User: How can a small helical binder grip a surface where greasy side chains sit right beside charged ones? The target is a TetR family transcriptional regulator from Alphaproteobacteria.

Target sequence: MTEIATRAGASIGSLYQYYPTKELIAAEVHAEYLEELDQALAGLGTESLTPAAMSDALFDTLTAFLARYPAFPTLAARRDIETSRKLASRARLEESLEQSLASTRPRLPPAVMPGLAVMVLQQIKMVVALEASGREEDRHAIDHIRTMVRRYLVPD

Starting binder, 63 residues: SEKLAKIFLALSQFIDFVKRQAKARGIKLTPEQIEIFIELFEEDFPDIPDKEEVRRIMRKALA

Expert: It has to cover the nonpolar patches while giving nearby polar groups partners or access to water. All structures and binding outcomes here are computed, not measured. Each trial mutates the binder and is compared with the baseline, the best design so far.

User: The first trial puts serine in place of Glu2, leucine in place of Phe14 and leucine in place of Glu39. What happens?

Expert: Glu2 has no steady partner, Phe14 grazes target Ile25 and Val29, and Glu39 forms a salt bridge with target Lys22. Predicted affinity is lower. No reliable pose emerges, so the cause is unclear.

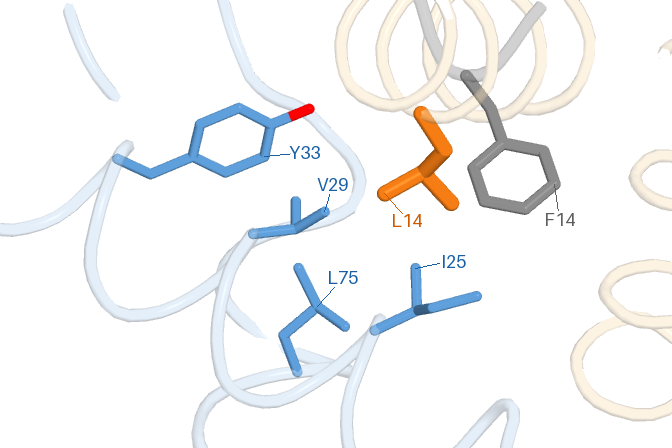
Leucine in place of Phe14 near target Ile25 and Val29, with the old side chain gray, the new one orange and target residues blue. These views use one predicted model apiece and draw its polar contacts as dashes; the text goes by what most predictions agree on, which may be fewer bonds.

User: What about methionine in place of Asp44, on the second helix?

Expert: Asp44 rests against target Thr74 and pairs with Arg78. Predicted affinity is much higher, making this the baseline. Met44 packs against target Ala71 and Leu75 and makes a backbone hydrogen bond to Thr74, while binder Phe45 gains target Pro70. Covering this nonpolar patch probably outweighs the lost salt bridge.

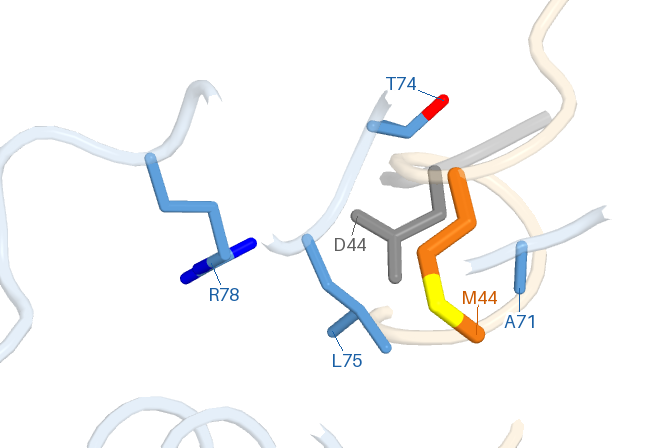
Methionine in place of Asp44, with target Ala71, Thr74, Leu75 and Arg78.

User: And asparagine in place of Gln13, on the first helix?

Expert: Gln13 hydrogen-bonds to the backbone of target Arg68 and lies against Tyr69. Predicted affinity drops. Asparagine keeps both interactions, so the contacts don't explain the loss.

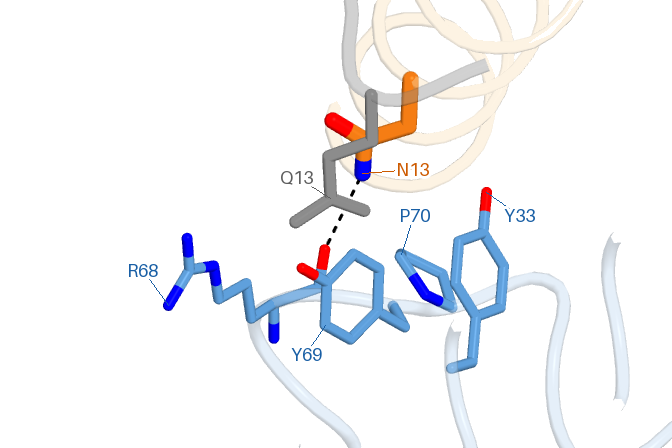
Asparagine in place of Gln13, with target Arg68, Tyr69 and Pro70.

User: Suppose isoleucine goes in place of Lys6, and tyrosines in place of Arg20 and Glu43?

Expert: On the target, Lys6 touches Pro70, Arg20 pairs with Glu32, and Glu43 bridges Lys22 and Arg78. Predicted affinity is far lower, and the binder's placement is uncertain. Removing charge pairs from both helices may be responsible.

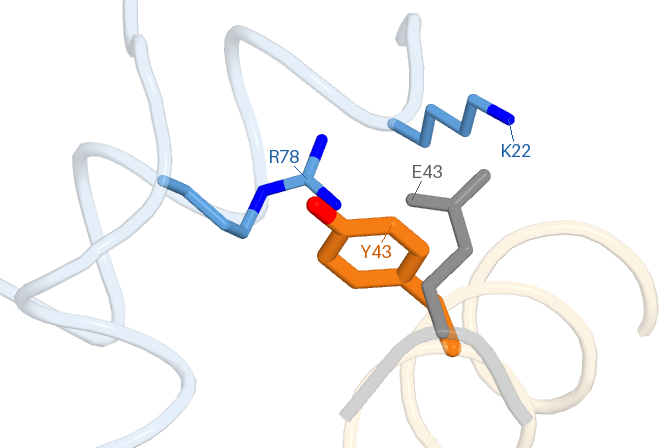
Tyrosine in place of Glu43, with target Lys22 and Arg78.

User: How does valine in place of Leu9 fare?

Expert: Leu9 leans on target Pro70. The variant has lower predicted affinity. Valine merely brushes target Arg68 and seems too short to reach the proline ring.

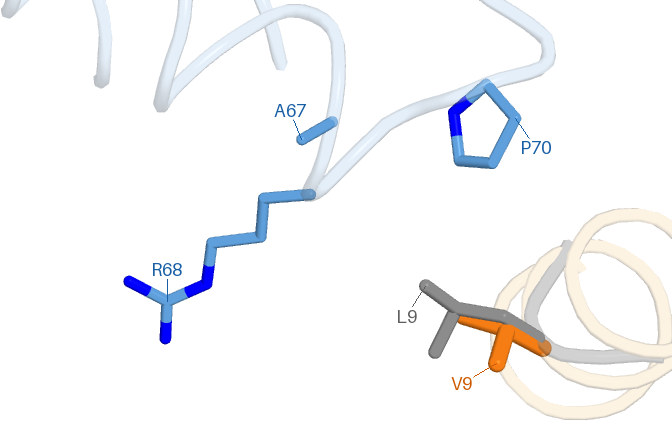
Valine in place of Leu9, with target Ala67, Arg68 and Pro70.

User: What of isoleucine in place of Lys6, histidine in place of Phe17 and tyrosine in place of Glu39?

Expert: Lys6 meets target Pro70, Phe17 lies across Glu28, Val29 and Glu32, and Glu39 pairs with Lys22. Predicted affinity falls sharply, with no dependable pose. A more polar ring may cover Val29 poorly, but no mutation is isolated.

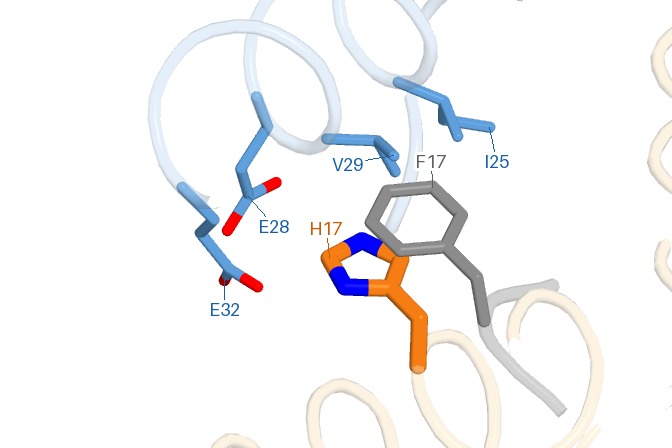
Histidine in place of Phe17, with target Glu28, Val29 and Glu32.

User: And arginine in place of Gln33?

Expert: Gln33 sits against target Tyr19. Predicted affinity is essentially unchanged, and the baseline stays. Arginine hydrogen-bonds to the backbone of target Tyr18 instead, apparently an even trade.

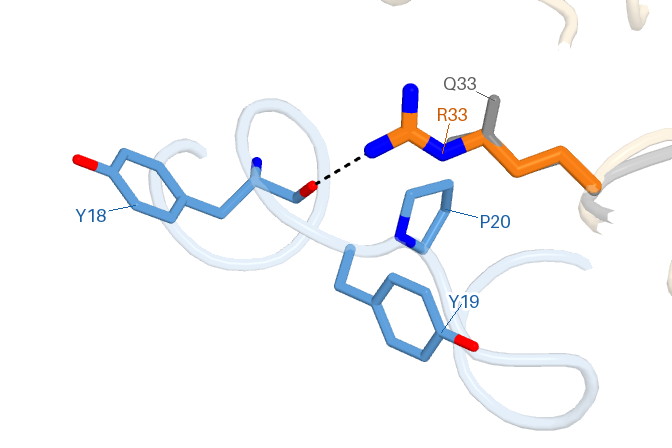
Arginine in place of Gln33, with target Tyr18, Tyr19 and Pro20.

User: What does asparagine in place of Phe37 do?

Expert: In the baseline, Phe37 packs against target Ile25. Predicted affinity rises greatly, and the mutation is carried forward. Asn37 hydrogen-bonds to target Tyr19, while binder Phe14, Arg25 and Leu29 gain contact with target Val29, Pro20 and Tyr19, respectively. A compact polar group probably satisfies the tyrosine and lets its neighbors settle closer.

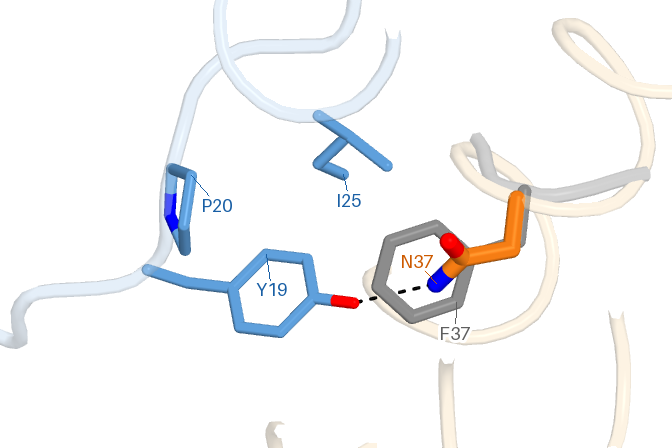
Asparagine in place of Phe37, with target Tyr19, Pro20 and Ile25.

User: Now consider isoleucine in place of Leu9, valine in place of Gln13 and arginine in place of Glu43.

Expert: Leu9 touches target Pro70, Gln13 engages Arg68 and Tyr69, and Glu43 pairs with Lys22 and Arg78. Predicted affinity is much lower, and no convincing complex forms. Valine lacks a hydrogen-bonding side chain, and arginine would face like charges; either could contribute.

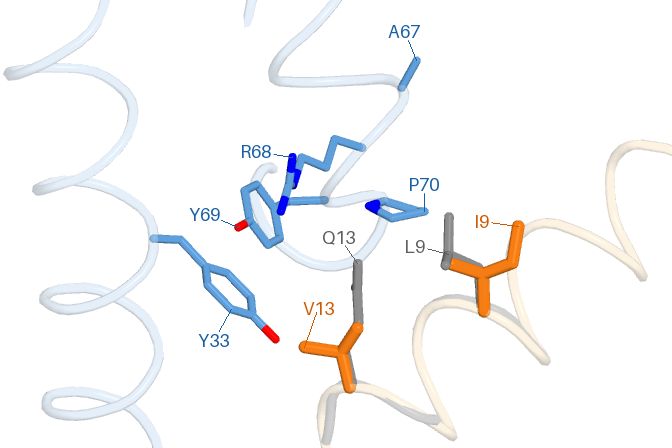
Valine in place of Gln13 and isoleucine in place of Leu9, laid onto the earlier design's pose near target Arg68, Tyr69 and Pro70.

User: How about aspartate in place of Lys6, tyrosine in place of Arg25 and isoleucine in place of Leu40?

Expert: Lys6 contacts target Pro70, Arg25 touches Pro20 and pairs with Glu28, and Leu40 nestles among Lys22, Ile25 and Ala26. There is a large drop in predicted affinity. Asp6 keeps its contact, but binder Tyr25 finds no steady partner and Ile40 misses Ala26. Both losses may matter.

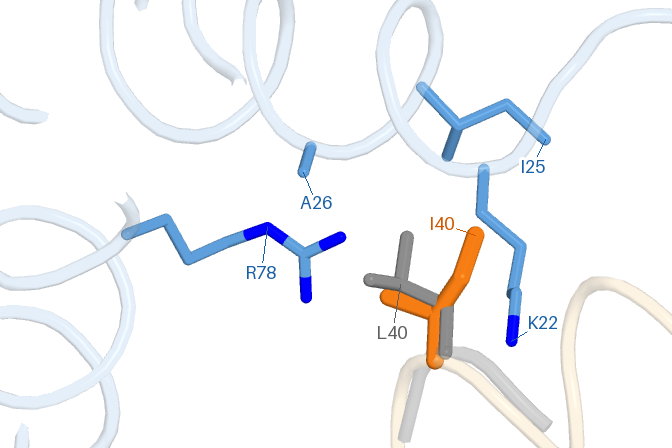
Isoleucine in place of Leu40, with target Lys22, Ile25 and Ala26.

User: And asparagine in place of Gln13, alanine in place of Asn37 and aspartate in place of Glu43?

Expert: These residues engage target Arg68 and Tyr69, Tyr19, and Lys22 and Arg78, respectively. Predicted affinity ends up far lower. Asn13 keeps its partners, but Ala37 loses the hydrogen bond, Asp43 reaches only Lys22, and binder Met44 loses its bond to Thr74. The shorter side chains probably weaken the polar network.

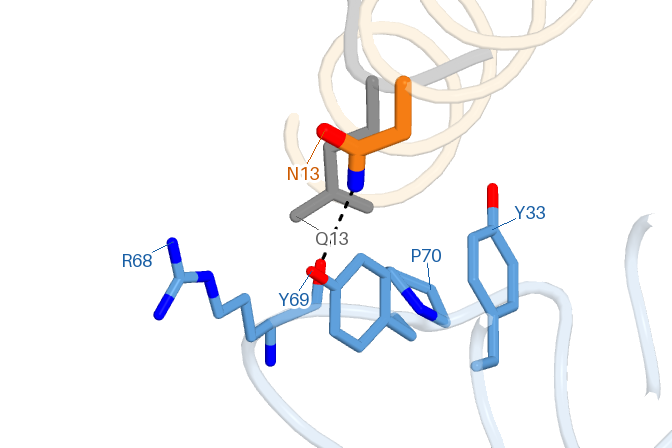
Asparagine in place of Gln13, with target Tyr33, Arg68 and Tyr69.

User: What follows from glutamate in place of Leu9, glutamine in place of Glu43 and isoleucine in place of Phe45?

Expert: Leu9 meets target Pro70, Glu43 bridges Lys22 and Arg78, and Phe45, in a loop, covers Pro70 and Ala71. Predicted affinity declines steeply. Gln43 only hydrogen-bonds to Arg78, while binder positions 6, 9 and 45 all leave Pro70. Uncovering the proline and losing the charge pairs are both plausible causes.

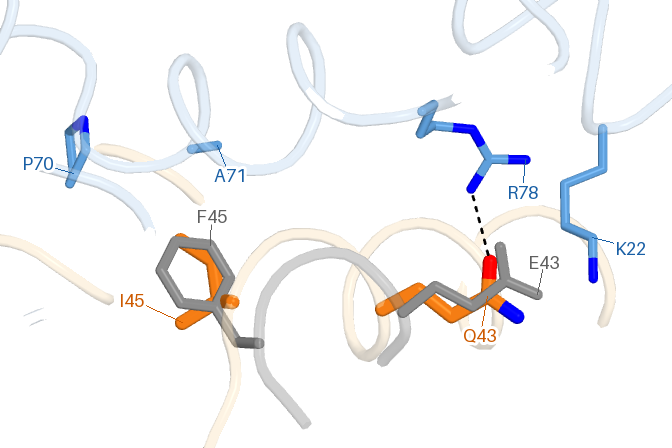
Glutamine in place of Glu43 and isoleucine in place of Phe45, with target Lys22, Pro70, Ala71 and Arg78.

User: What about isoleucine in place of Leu40 alone?

Expert: Leu40 contacts target Lys22, Ile25 and Ala26. Predicted affinity is much lower. Isoleucine again misses Ala26, suggesting that branching nearer the backbone gives the wrong shape despite equal size. This could account for much of the earlier loss involving Ile40.

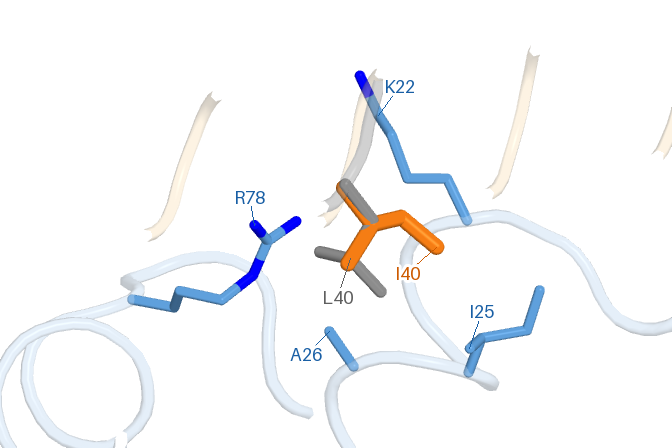
Isoleucine in place of Leu40, with target Lys22, Ile25, Ala26 and Arg78.

User: Take glycine in place of Ala10, lysine in place of Gln21 and arginine in place of Gln33.

Expert: Ala10 and Gln21 only skim target Ala71 and Glu28, while Gln33 rests on Tyr19. Predicted affinity is higher, and all three enter the baseline. Gly10 and Lys21 lightly touch target Pro70 and Glu32. Arg33 keeps Tyr19 and hydrogen-bonds to the backbone of target Gln17, and binder Phe14 gains target Ile25. Arginine alone made little difference on an earlier baseline, so the credit cannot be assigned.

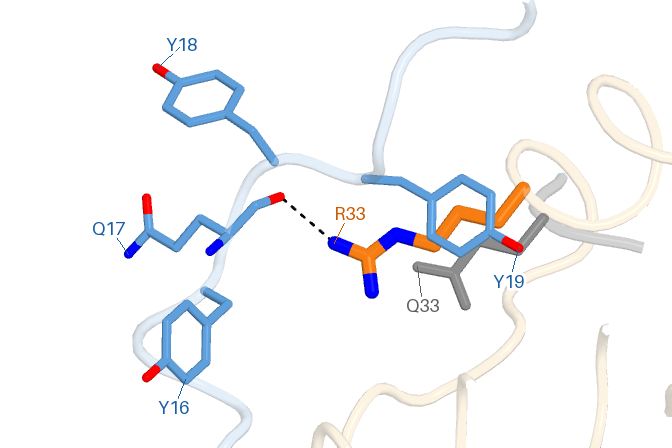
Arginine in place of Gln33, with target Gln17, Tyr18 and Tyr19.

User: And alanine in place of Gly10, glutamine in place of Arg33 and histidine in place of Asn37?

Expert: Gly10 grazes target Pro70, Arg33 engages Gln17 and Tyr19, and Asn37 bonds to Tyr19. Predicted affinity goes down. His37 packs against target Ile25, as phenylalanine did, and binder Ile27 and Leu29 leave Tyr19. The hydrogen bonds from positions 33 and 37 disappear, probably loosening the hold on this target loop.

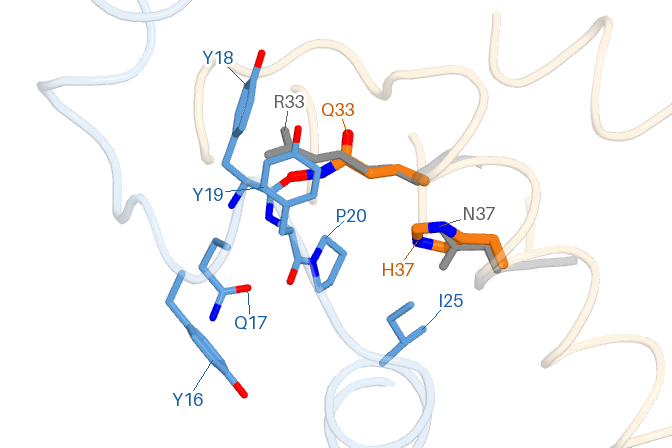
Glutamine in place of Arg33 and histidine in place of Asn37, with target Gln17, Tyr19, Pro20 and Ile25.

User: What about isoleucine in place of Phe17, leucine in place of Ile36 and lysine in place of Leu40?

Expert: Phe17 covers target Glu28, Val29 and Glu32, Ile36 touches Tyr19 and Lys22, and Leu40 sits among Lys22, Ile25 and Ala26. The result is far lower predicted affinity, without a trustworthy pose. A positive charge in the nonpolar niche beside Lys22 is one suspect.

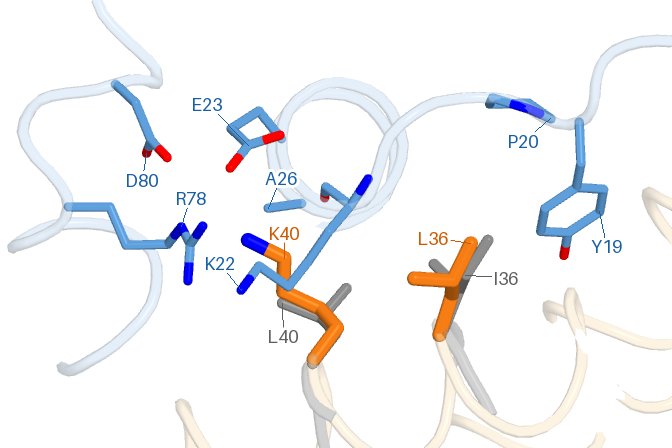
Lysine in place of Leu40 and leucine in place of Ile36, laid onto the earlier design's pose near target Tyr19, Lys22 and Ala26.

User: How about leucine in place of Gly26, threonine in place of Glu39 and isoleucine in place of Phe45?

Expert: Gly26 has no steady partner, Glu39 pairs with target Lys22, and Phe45 spans Pro70 and Ala71. Predicted affinity decreases. Leu26 adds no contact, Thr39 touches Lys22 without a salt bridge, and Ile45 again misses Pro70, a possible cause.

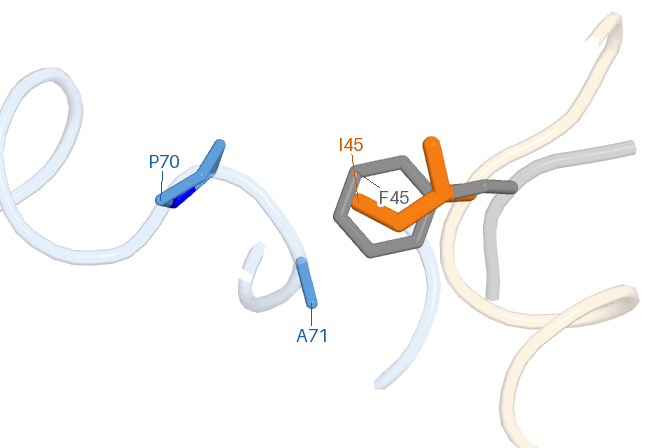
Isoleucine in place of Phe45, with target Pro70 and Ala71.

User: And aspartate in place of Glu39?

Expert: Glu39 lies against target Lys22 and pairs with its charge. Predicted affinity holds about level, so the baseline stands. Aspartate scarcely reaches the lysine, suggesting this salt bridge is dispensable, perhaps because binder Glu43 also pairs there.

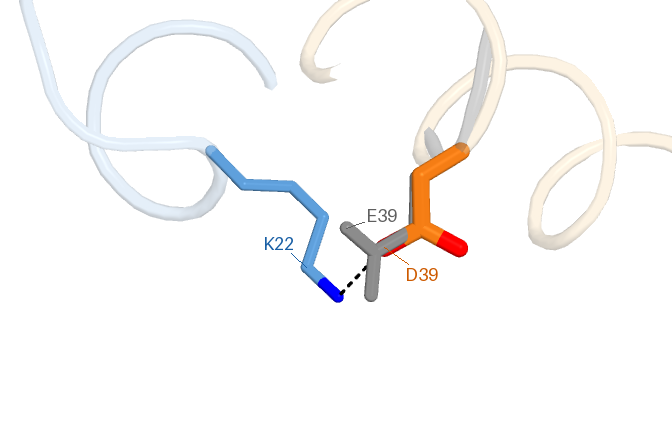
Aspartate in place of Glu39, with target Lys22.

User: Which design is best overall?

Expert: The one carrying Gly10, Lys21, Arg33, Asn37 and Met44. Its modelled interface is confident, and its predicted affinity is far higher than the starting binder's.

Final sequence: SEKLAKIFLGLSQFIDFVKRKAKARGIKLTPERIEINIELFEEMFPDIPDKEEVRRIMRKALA

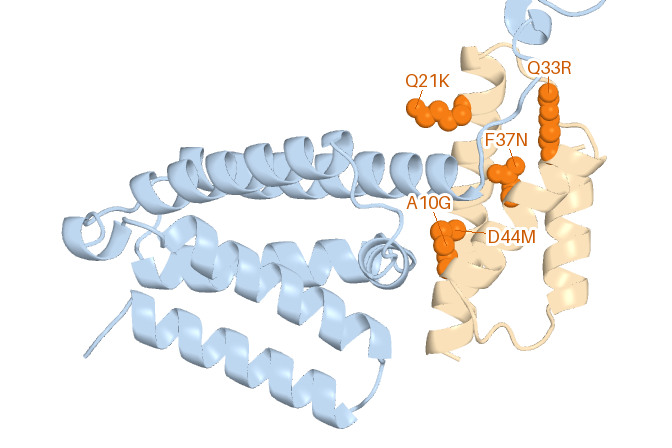
The whole final complex, with the target pale blue, the binder pale orange and side chains that differ from the start as orange spheres.

User: So what does this target want from a binder?

Expert: The predictions favor well-shaped nonpolar side chains: methionine at binder position 44 for target Ala71 and Leu75, leucine at 40 for Ile25 and Ala26, and leucine at 9 for Pro70. Among polar groups, they favor asparagine at 37 for target Tyr19 and glutamine at 13 for the Arg68 backbone.

Less certainly, since these change only alongside other mutations, they favor phenylalanines at 14 and 17 over target Val29 and at 45 over Pro70, glutamate at 43 between Lys22 and Arg78, and arginines at 20 and 25 facing Glu32 and Glu28. Position 39 tolerates aspartate, and position 33 takes glutamine or arginine.

They argue against isoleucine at 40, shorter side chains at 9 and 13, a bulky ring at 37, and aspartate at 44, even though it makes a salt bridge.